Sequence edits in a minibinder against S-adenosylmethionine decarboxylase proenzyme

Target, bacterial S-adenosylmethionine decarboxylase proenzyme: MSHVGVHCLIELYGCPHEYLDDHALIQRLLREAAENAGATWLGQCSHRFEPQGVTALGLLAESHITVHTWPELGYAAADCFTCGDQAVAEDACKYLARELKATRTTLVRIPRALGLMPAEIEGINPADAHMCTHTVEVEEYTDAAVHSGL

Starting minibinder: GREERIIRRLFISIMASFDLYASMGRRGAELEEILRQAFRLLGELLRRAGPSPEEVEEMRRELERVVREEFPEREELYSRLLDEAFEIVEEQ

Predicted structure:
Amino acid sequence: MSHVGVHCLIELYGCPHEYLDDHALIQRLLREAAENAGATWLGQCSHRFEPQGVTALGLLAESHITVHTWPELGYAAADCFTCGDQAVAEDACKYLARELKATRTTLVRIPRALGLMPAEIEGINPADAHMCTHTVEVEEYTDAAVHSGL
Amino acid sequence: GREERIIRRLFISIMASFDLYASMGRRGAELEEILRQAFRLLGELLRRAGPSPEEVEEMRRELERVVREEFPEREELYSRLLDEAFEIVEEQ
Repeated sequence: MSHVGVHCLIELYGCPHEYLDDHALIQRLLREAAENAGATWLGQCSHRFEPQGVTALGLLAESHITVHTWPELGYAAADCFTCGDQAVAEDACKYLARELKATRTTLVRIPRALGLMPAEIEGINPADAHMCTHTVEVEEYTDAAVHSGL
Repeated sequence: GREERIIRRLFISIMASFDLYASMGRRGAELEEILRQAFRLLGELLRRAGPSPEEVEEMRRELERVVREEFPEREELYSRLLDEAFEIVEEQ
């Protein structure tokens, strides 16, 4: 039995303060990231923090996309979970990195078996199931790799 | 049906995402409010899907099991938010 989905996490560094503190921009980019990657948008929740910073969560058909910003650090963290088509999650995260002008990113892919009993997954130790024993693939991109227009 | 499976997966995926970022500290109470809003939205989507009482009970039981087994560090928070979401489902 294979995993049920892939969780892509991306950290964005060197983003302009003004972009990360712009509540409406963050809301718009989150939806664009999902829709450009081919996901179906179901709805959104968001919050702008005092004195600065935004969190937005998009509900997608059978998945989600989330972004959290720390304008004071030039940093944002985003994640996208998808069932089946992992290119959707990765494409959405890369869209956010490009549009928020990140100069460096770190991308992690975590296979998830959420809601499955460990015995249904190839003899995985039950103590490891809640951790989703990570074989974590970490990729680091420089500004040239993210903004080269690949 | 199919809608219930989708919504169940959304609850779990959102809990997993929140679990990863909640340890970042200084936004805990504000992140909790965003999570509450998301759970309420999922509750409304589930209510609109029109599940039977048996389907509601089974989903509630399954989600409570997932919370206990997969997210023990936030069991109290997630259980409370699930209770709130299922109150919406049970409003007819």

All structures and effects on binding were predicted computationally rather than measured.

Design 1. Arg8His and Leu20Tyr altered helix 1 of the starting binder, which had no reliable placement on the target. The sequence containing both was predicted to bind more tightly and became the running best. Tyr20 lay against target Leu9, while His8 made no lasting contact. The aromatic ring may have helped seat the helix, although the edits were not separated.

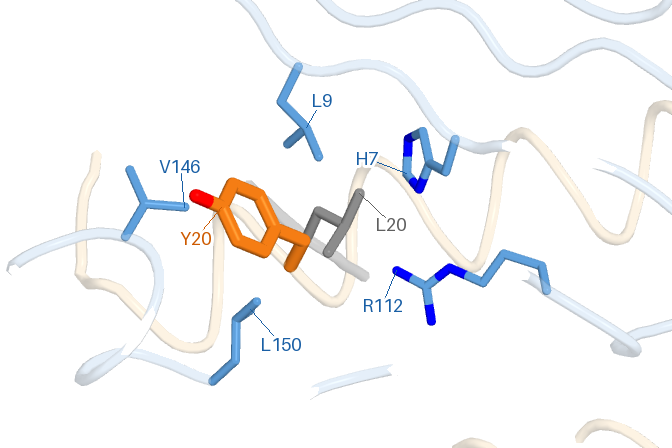
Leu20Tyr is shown near target His7 and Leu9, with the old side chain gray, the new one orange and target residues blue. Throughout, dashed lines are the polar contacts of just the one model drawn; the text counts only contacts that most of the models share.

Design 2. Ile14Arg (helix 1) and Ala38Ile (helix 2) replaced residues touching target Leu57; Ile14 also met target His64. The pair likely made a looser binder than the running best and was dropped. No dependable placement emerged, perhaps because charge or extra bulk suited this largely nonpolar patch poorly.

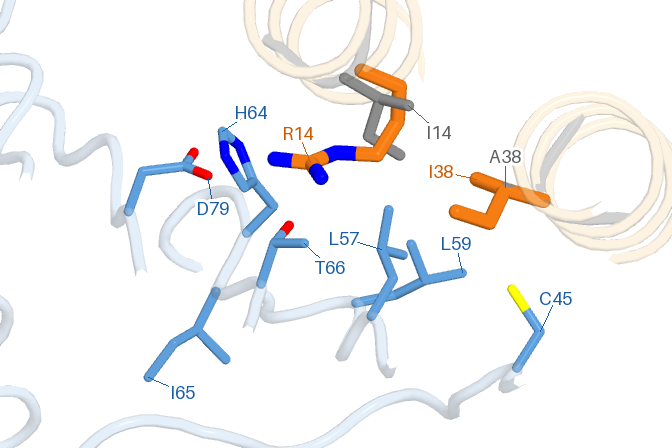
Ile14Arg and Ala38Ile are overlaid on the earlier pose near target Leu57 and His64.

Design 3. Ile14Val shortened the side chain against target Leu57 and His64, while Ser17Arg, also in helix 1, replaced a hydrogen-bond partner of target Asp79. Had they been adopted, the target would have been held far more weakly, according to the prediction. The binder could not be placed reliably. Despite its complementary charge, arginine was probably too long for the serine's space.

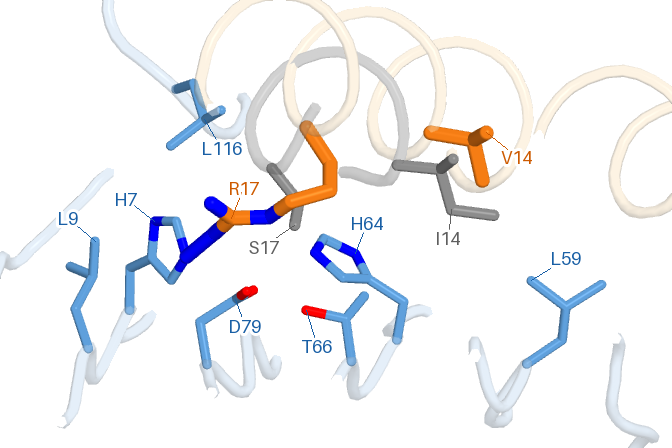
Ile14Val and Ser17Arg are shown with target His64 and Asp79.

Design 4. Arg9Tyr (helix 1) and Arg65Tyr (helix 3) replaced arginines that contacted target Cys83 and grazed target Leu116, respectively. Upon these edits, the complex was predicted to form less readily, and neither was kept. Its geometry was uncertain, so contacts could not explain the decline.

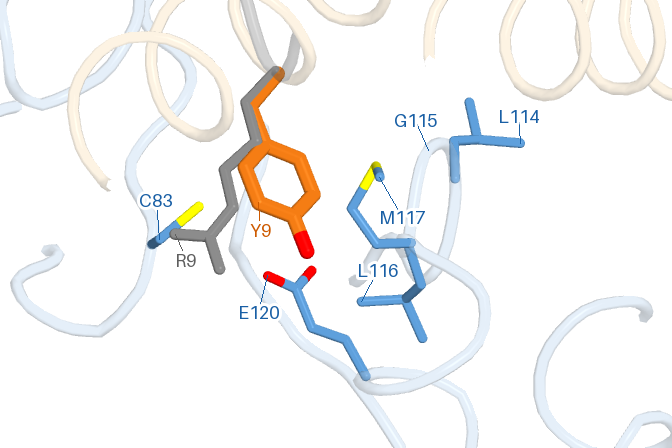
Arg9Tyr is overlaid on the earlier pose near target Cys83 and Leu116.

Design 5. Tyr21Gly and Ser23Ala both lay in helix 1. Tyr21 had rested against target His68, Ala77 and Asp79, hydrogen-bonding to the last; Ser23 had no consistent partner. The modelled variant seemed to bind far less strongly than the running best and was discarded. It lacked a clear binding mode, plausibly because glycine removed the ring and hydroxyl and destabilized the helix.

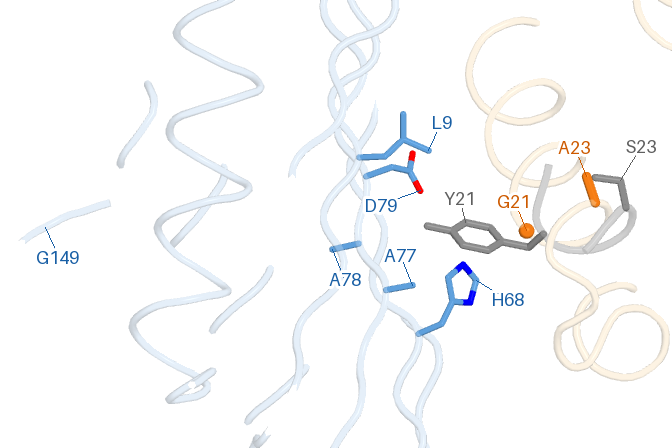
Tyr21Gly and Ser23Ala are shown with target His68, Ala77 and Asp79.

Design 6. Ile34His changed a helix 2 residue contacting target Cys45, Ser46, His47 and Thr55, and Glu62Tyr changed an unengaged helix 3 residue. The variant's predicted affinity was similar, and the running best stood. In a shifted pose, His34 met target Phe49, His68 and Trp70 and hydrogen-bonded to target Thr55 and Trp70, while Tyr62 reached target Pro118. Helix 1 also exchanged contacts, so gains may have offset losses.

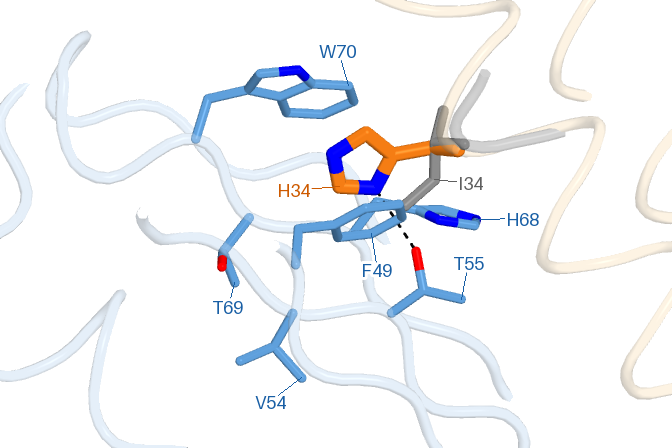
Ile34His is shown near target Phe49, Thr55 and Trp70, with the old binder overlaid on the new pose.

Design 7. Arg27Tyr replaced a loop residue that touched target Phe49 and Trp70 and hydrogen-bonded to the target's Thr69 backbone. Ile34Gln replaced the isoleucine against target Cys45 to His47 and Thr55. The sequence containing both was predicted to bind more loosely and was set aside. No trustworthy pose resulted. Because position 34 had tolerated polar histidine, losing the arginine's contacts was one plausible cause.

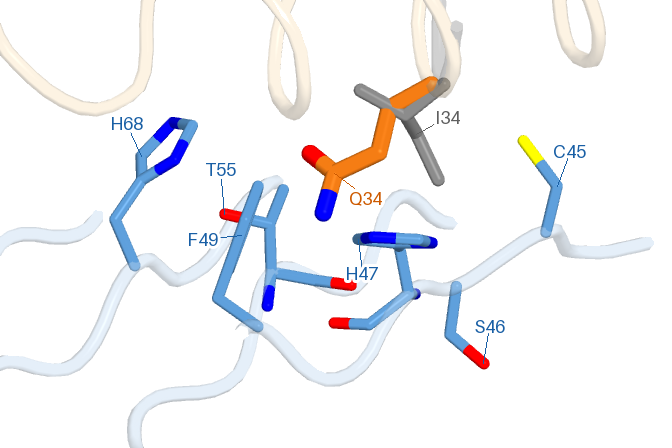
Ile34Gln is overlaid on the earlier pose near target Cys45, His47 and Thr55.

Design 8. Leu42Ile altered a helix 2 contact with target Leu59, and Glu58Asp shortened a helix 3 residue without a regular partner. These edits likely left the binder neither tighter nor looser and were not retained. Ile42 still met target Leu59 and Asp58 remained unengaged, consistent with conservative chemistry.

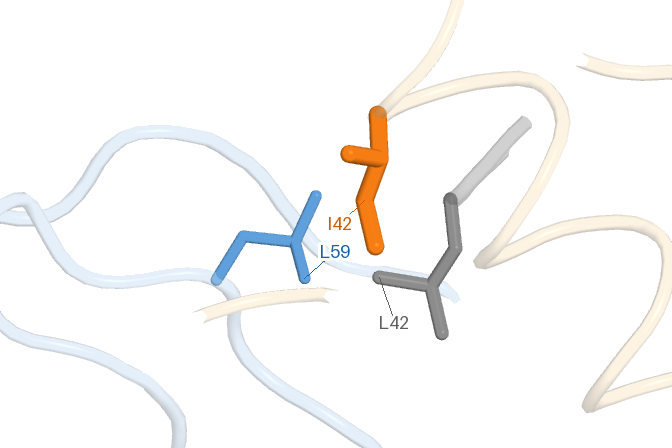
Leu42Ile is shown beside target Leu59.

Design 9. Tyr20Gly removed the ring against target Leu9, and Leu41Phe enlarged a helix 2 residue touching target Leu59. Had they been adopted, a weaker hold on the target would have been expected. The binder's position became uncertain, possibly because glycine cost both packing and helix stability.

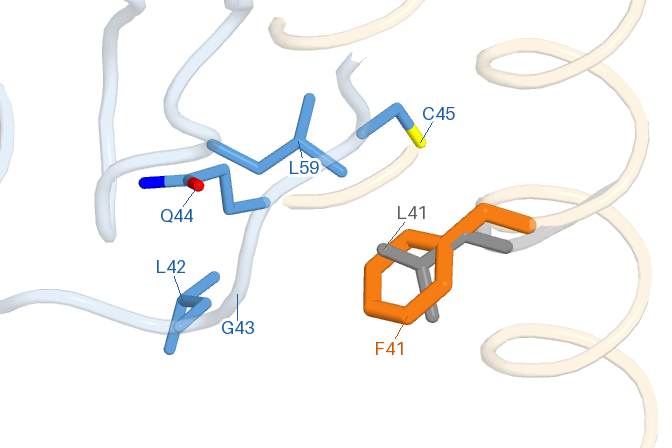
Leu41Phe is shown with target Leu42, Gly43 and Leu59.

Design 10. In helix 1, Ile6Met changed a neighbor of target Ala61, and His8Ala a residue without persistent contacts. Upon these edits, the modelled complex formed less readily, and both were rejected. Without a credible pose, the cause remained unclear.

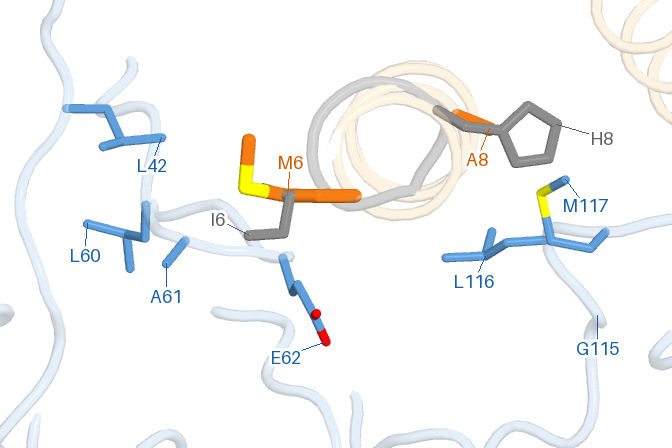
Ile6Met and His8Ala are shown with target Ala61 and Glu62.

Design 11. Arg9Met and Ser17Arg replaced the binder's partners for target Cys83 and Asp79, respectively. In the prediction, this variant seemed to bind far less strongly than the running best, and it was abandoned. As in design 3, it could not be docked convincingly, which suggested crowding by the shared Arg17.

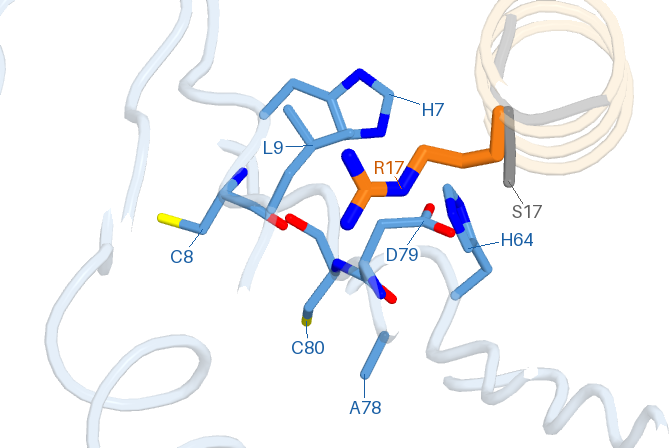
Ser17Arg is overlaid on the earlier pose near target His64 and Asp79.

Design 12. Ser13Thr changed a helix 1 residue that hydrogen-bonded to target Ser63 and His64 and touched target Phe81. Arg26Ile changed a loop residue lying against target Trp70 and Tyr75 and hydrogen-bonded to the latter. The variant's computed affinity was lower, so the running best remained. Its placement was unresolved; threonine's branching may have fitted poorly, and isoleucine's side chain could not hydrogen-bond.

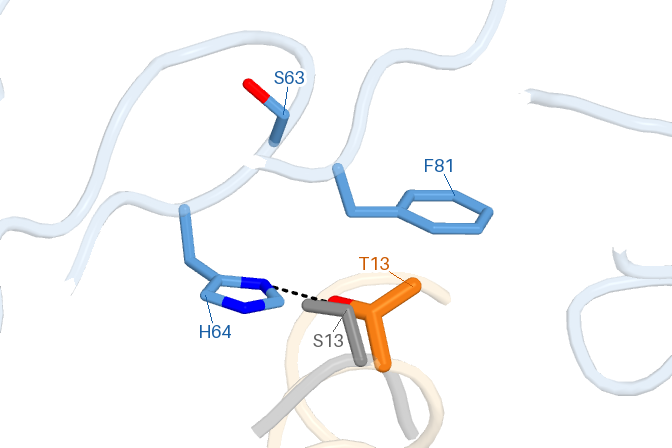
Ser13Thr is shown with target Ser63, His64 and Phe81.

Design 13. Ser13Glu replaced the serine facing target Ser63, His64 and Phe81, and Leu41Phe the leucine against target Leu59. The sequence containing both was predicted to bind more tightly and became the running best. Glu13 kept the serine's partners and added a hydrogen bond to the target's His64 backbone, while Phe41 covered target Leu42, Gly43 and Leu59. Nearby packing rearranged, and binder Arg9 bonded to the target's Ala61 backbone. Greater reach at either edited position could have contributed.

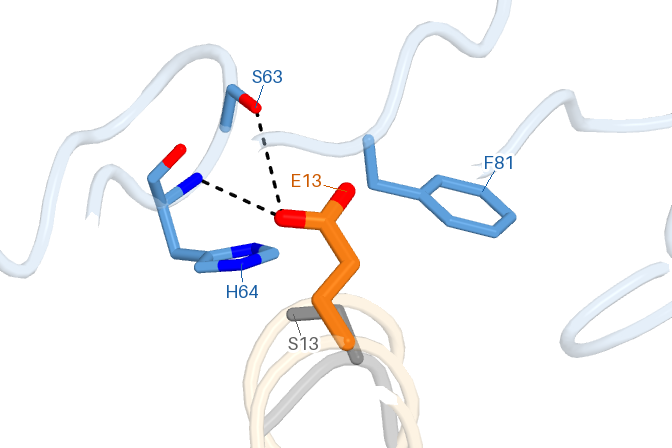
Ser13Glu is shown with target Ser63, His64 and Phe81.

Design 14. Gln37Ile (helix 2) and Glu70Met (helix 3) replaced residues touching target Cys45 and Leu114, respectively. Had they been adopted, the predicted hold on the target would have been far weaker. No reliable complex was obtained. One or both sites may have preferred a polar side chain, but no contacts established this.

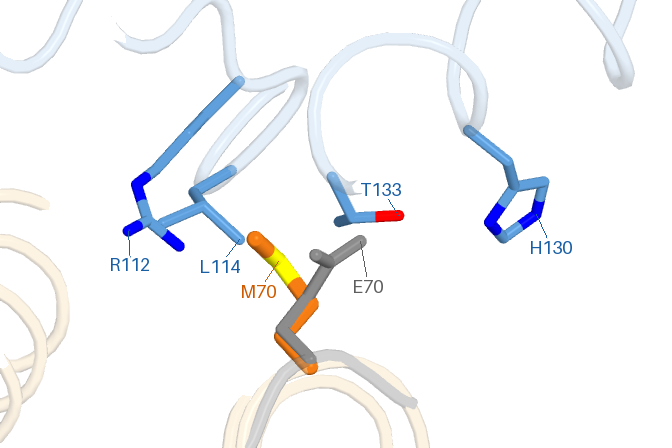
Glu70Met is overlaid on the earlier pose near target Arg112 and Leu114.

Design 15. Ser17Leu replaced the serine touching target His64 and bonded to target Asp79; Glu62Asp shortened an unengaged helix 3 residue. Upon these edits, the complex was predicted to form far less readily, and neither was kept. Leu17 still touched target His64, but the Asp79 bond vanished, the pose shifted, and binder Glu13 lost a hydrogen bond to target His64. Together with the arginine variants, this suggested that position 17 needed a small, polar residue.

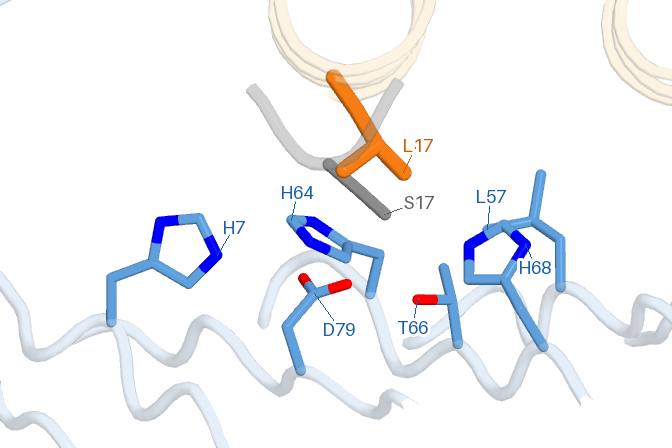
Ser17Leu is shown with target His64 and Asp79.

Design 16. In helix 2, Glu30Gly removed a side chain against target His47 and Phe49, and Leu45Arg replaced one that grazed target Leu42. The pair likely made a tighter binder and was carried forward. Gly30 only brushed the glutamate's partners, whereas Arg45 lay against target Ala61 and hydrogen-bonded to its backbone. Binder Ile6 and Arg9 moved from target Ala61 to Glu62. Better engagement of this target loop may explain the gain, although neither edit was tested alone.

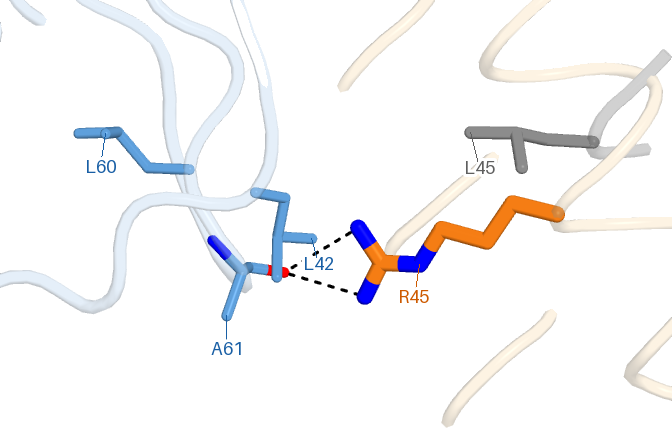
Leu45Arg is shown with target Leu42, Leu60 and Ala61.

The overall best was design 16, which carried Arg8His, Ser13Glu, Leu20Tyr, Glu30Gly, Leu41Phe and Leu45Arg. Its interface was modelled confidently, and its predicted binding was far better than that of the starting binder.

Final minibinder: GREERIIHRLFIEIMASFDYYASMGRRGAGLEEILRQAFRFLGERLRRAGPSPEEVEEMRRELERVVREEFPEREELYSRLLDEAFEIVEEQ

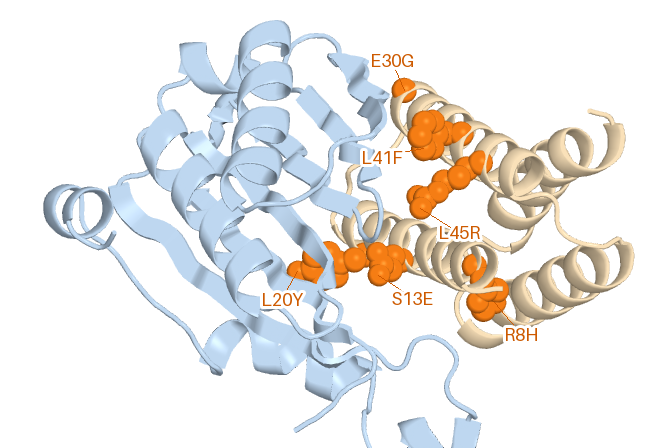
The final complex is shown with the target pale blue, the binder pale orange and side chains differing from the start as orange spheres.

The predictions favored two helices covering the target's strands with nonpolar and aromatic side chains. In helix 1, binder Ile14 and Phe18 covered target Leu57, Tyr20 met target Leu9, and Tyr21 met target His68, Ala77 and Asp79. In helix 2, binder Ile34 and Gln37 lay against target Cys45, and Phe41 spanned target Leu42 and Leu59.

They also favored well-placed hydrogen bonds: a small serine at binder position 17 for target Asp79, glutamate at 13 for target His64, and arginines at 9, 26 and 45 for the target backbone at Glu62, Thr69 and Ala61, respectively. The clearest feature to avoid was a bulky residue at binder position 17. More tentatively, since edits came in pairs, the predictions disfavored glycine at 20 or 21, charge at 14, loss of arginine at 9, 26 or 27, and nonpolar residues at 37 and 70 together.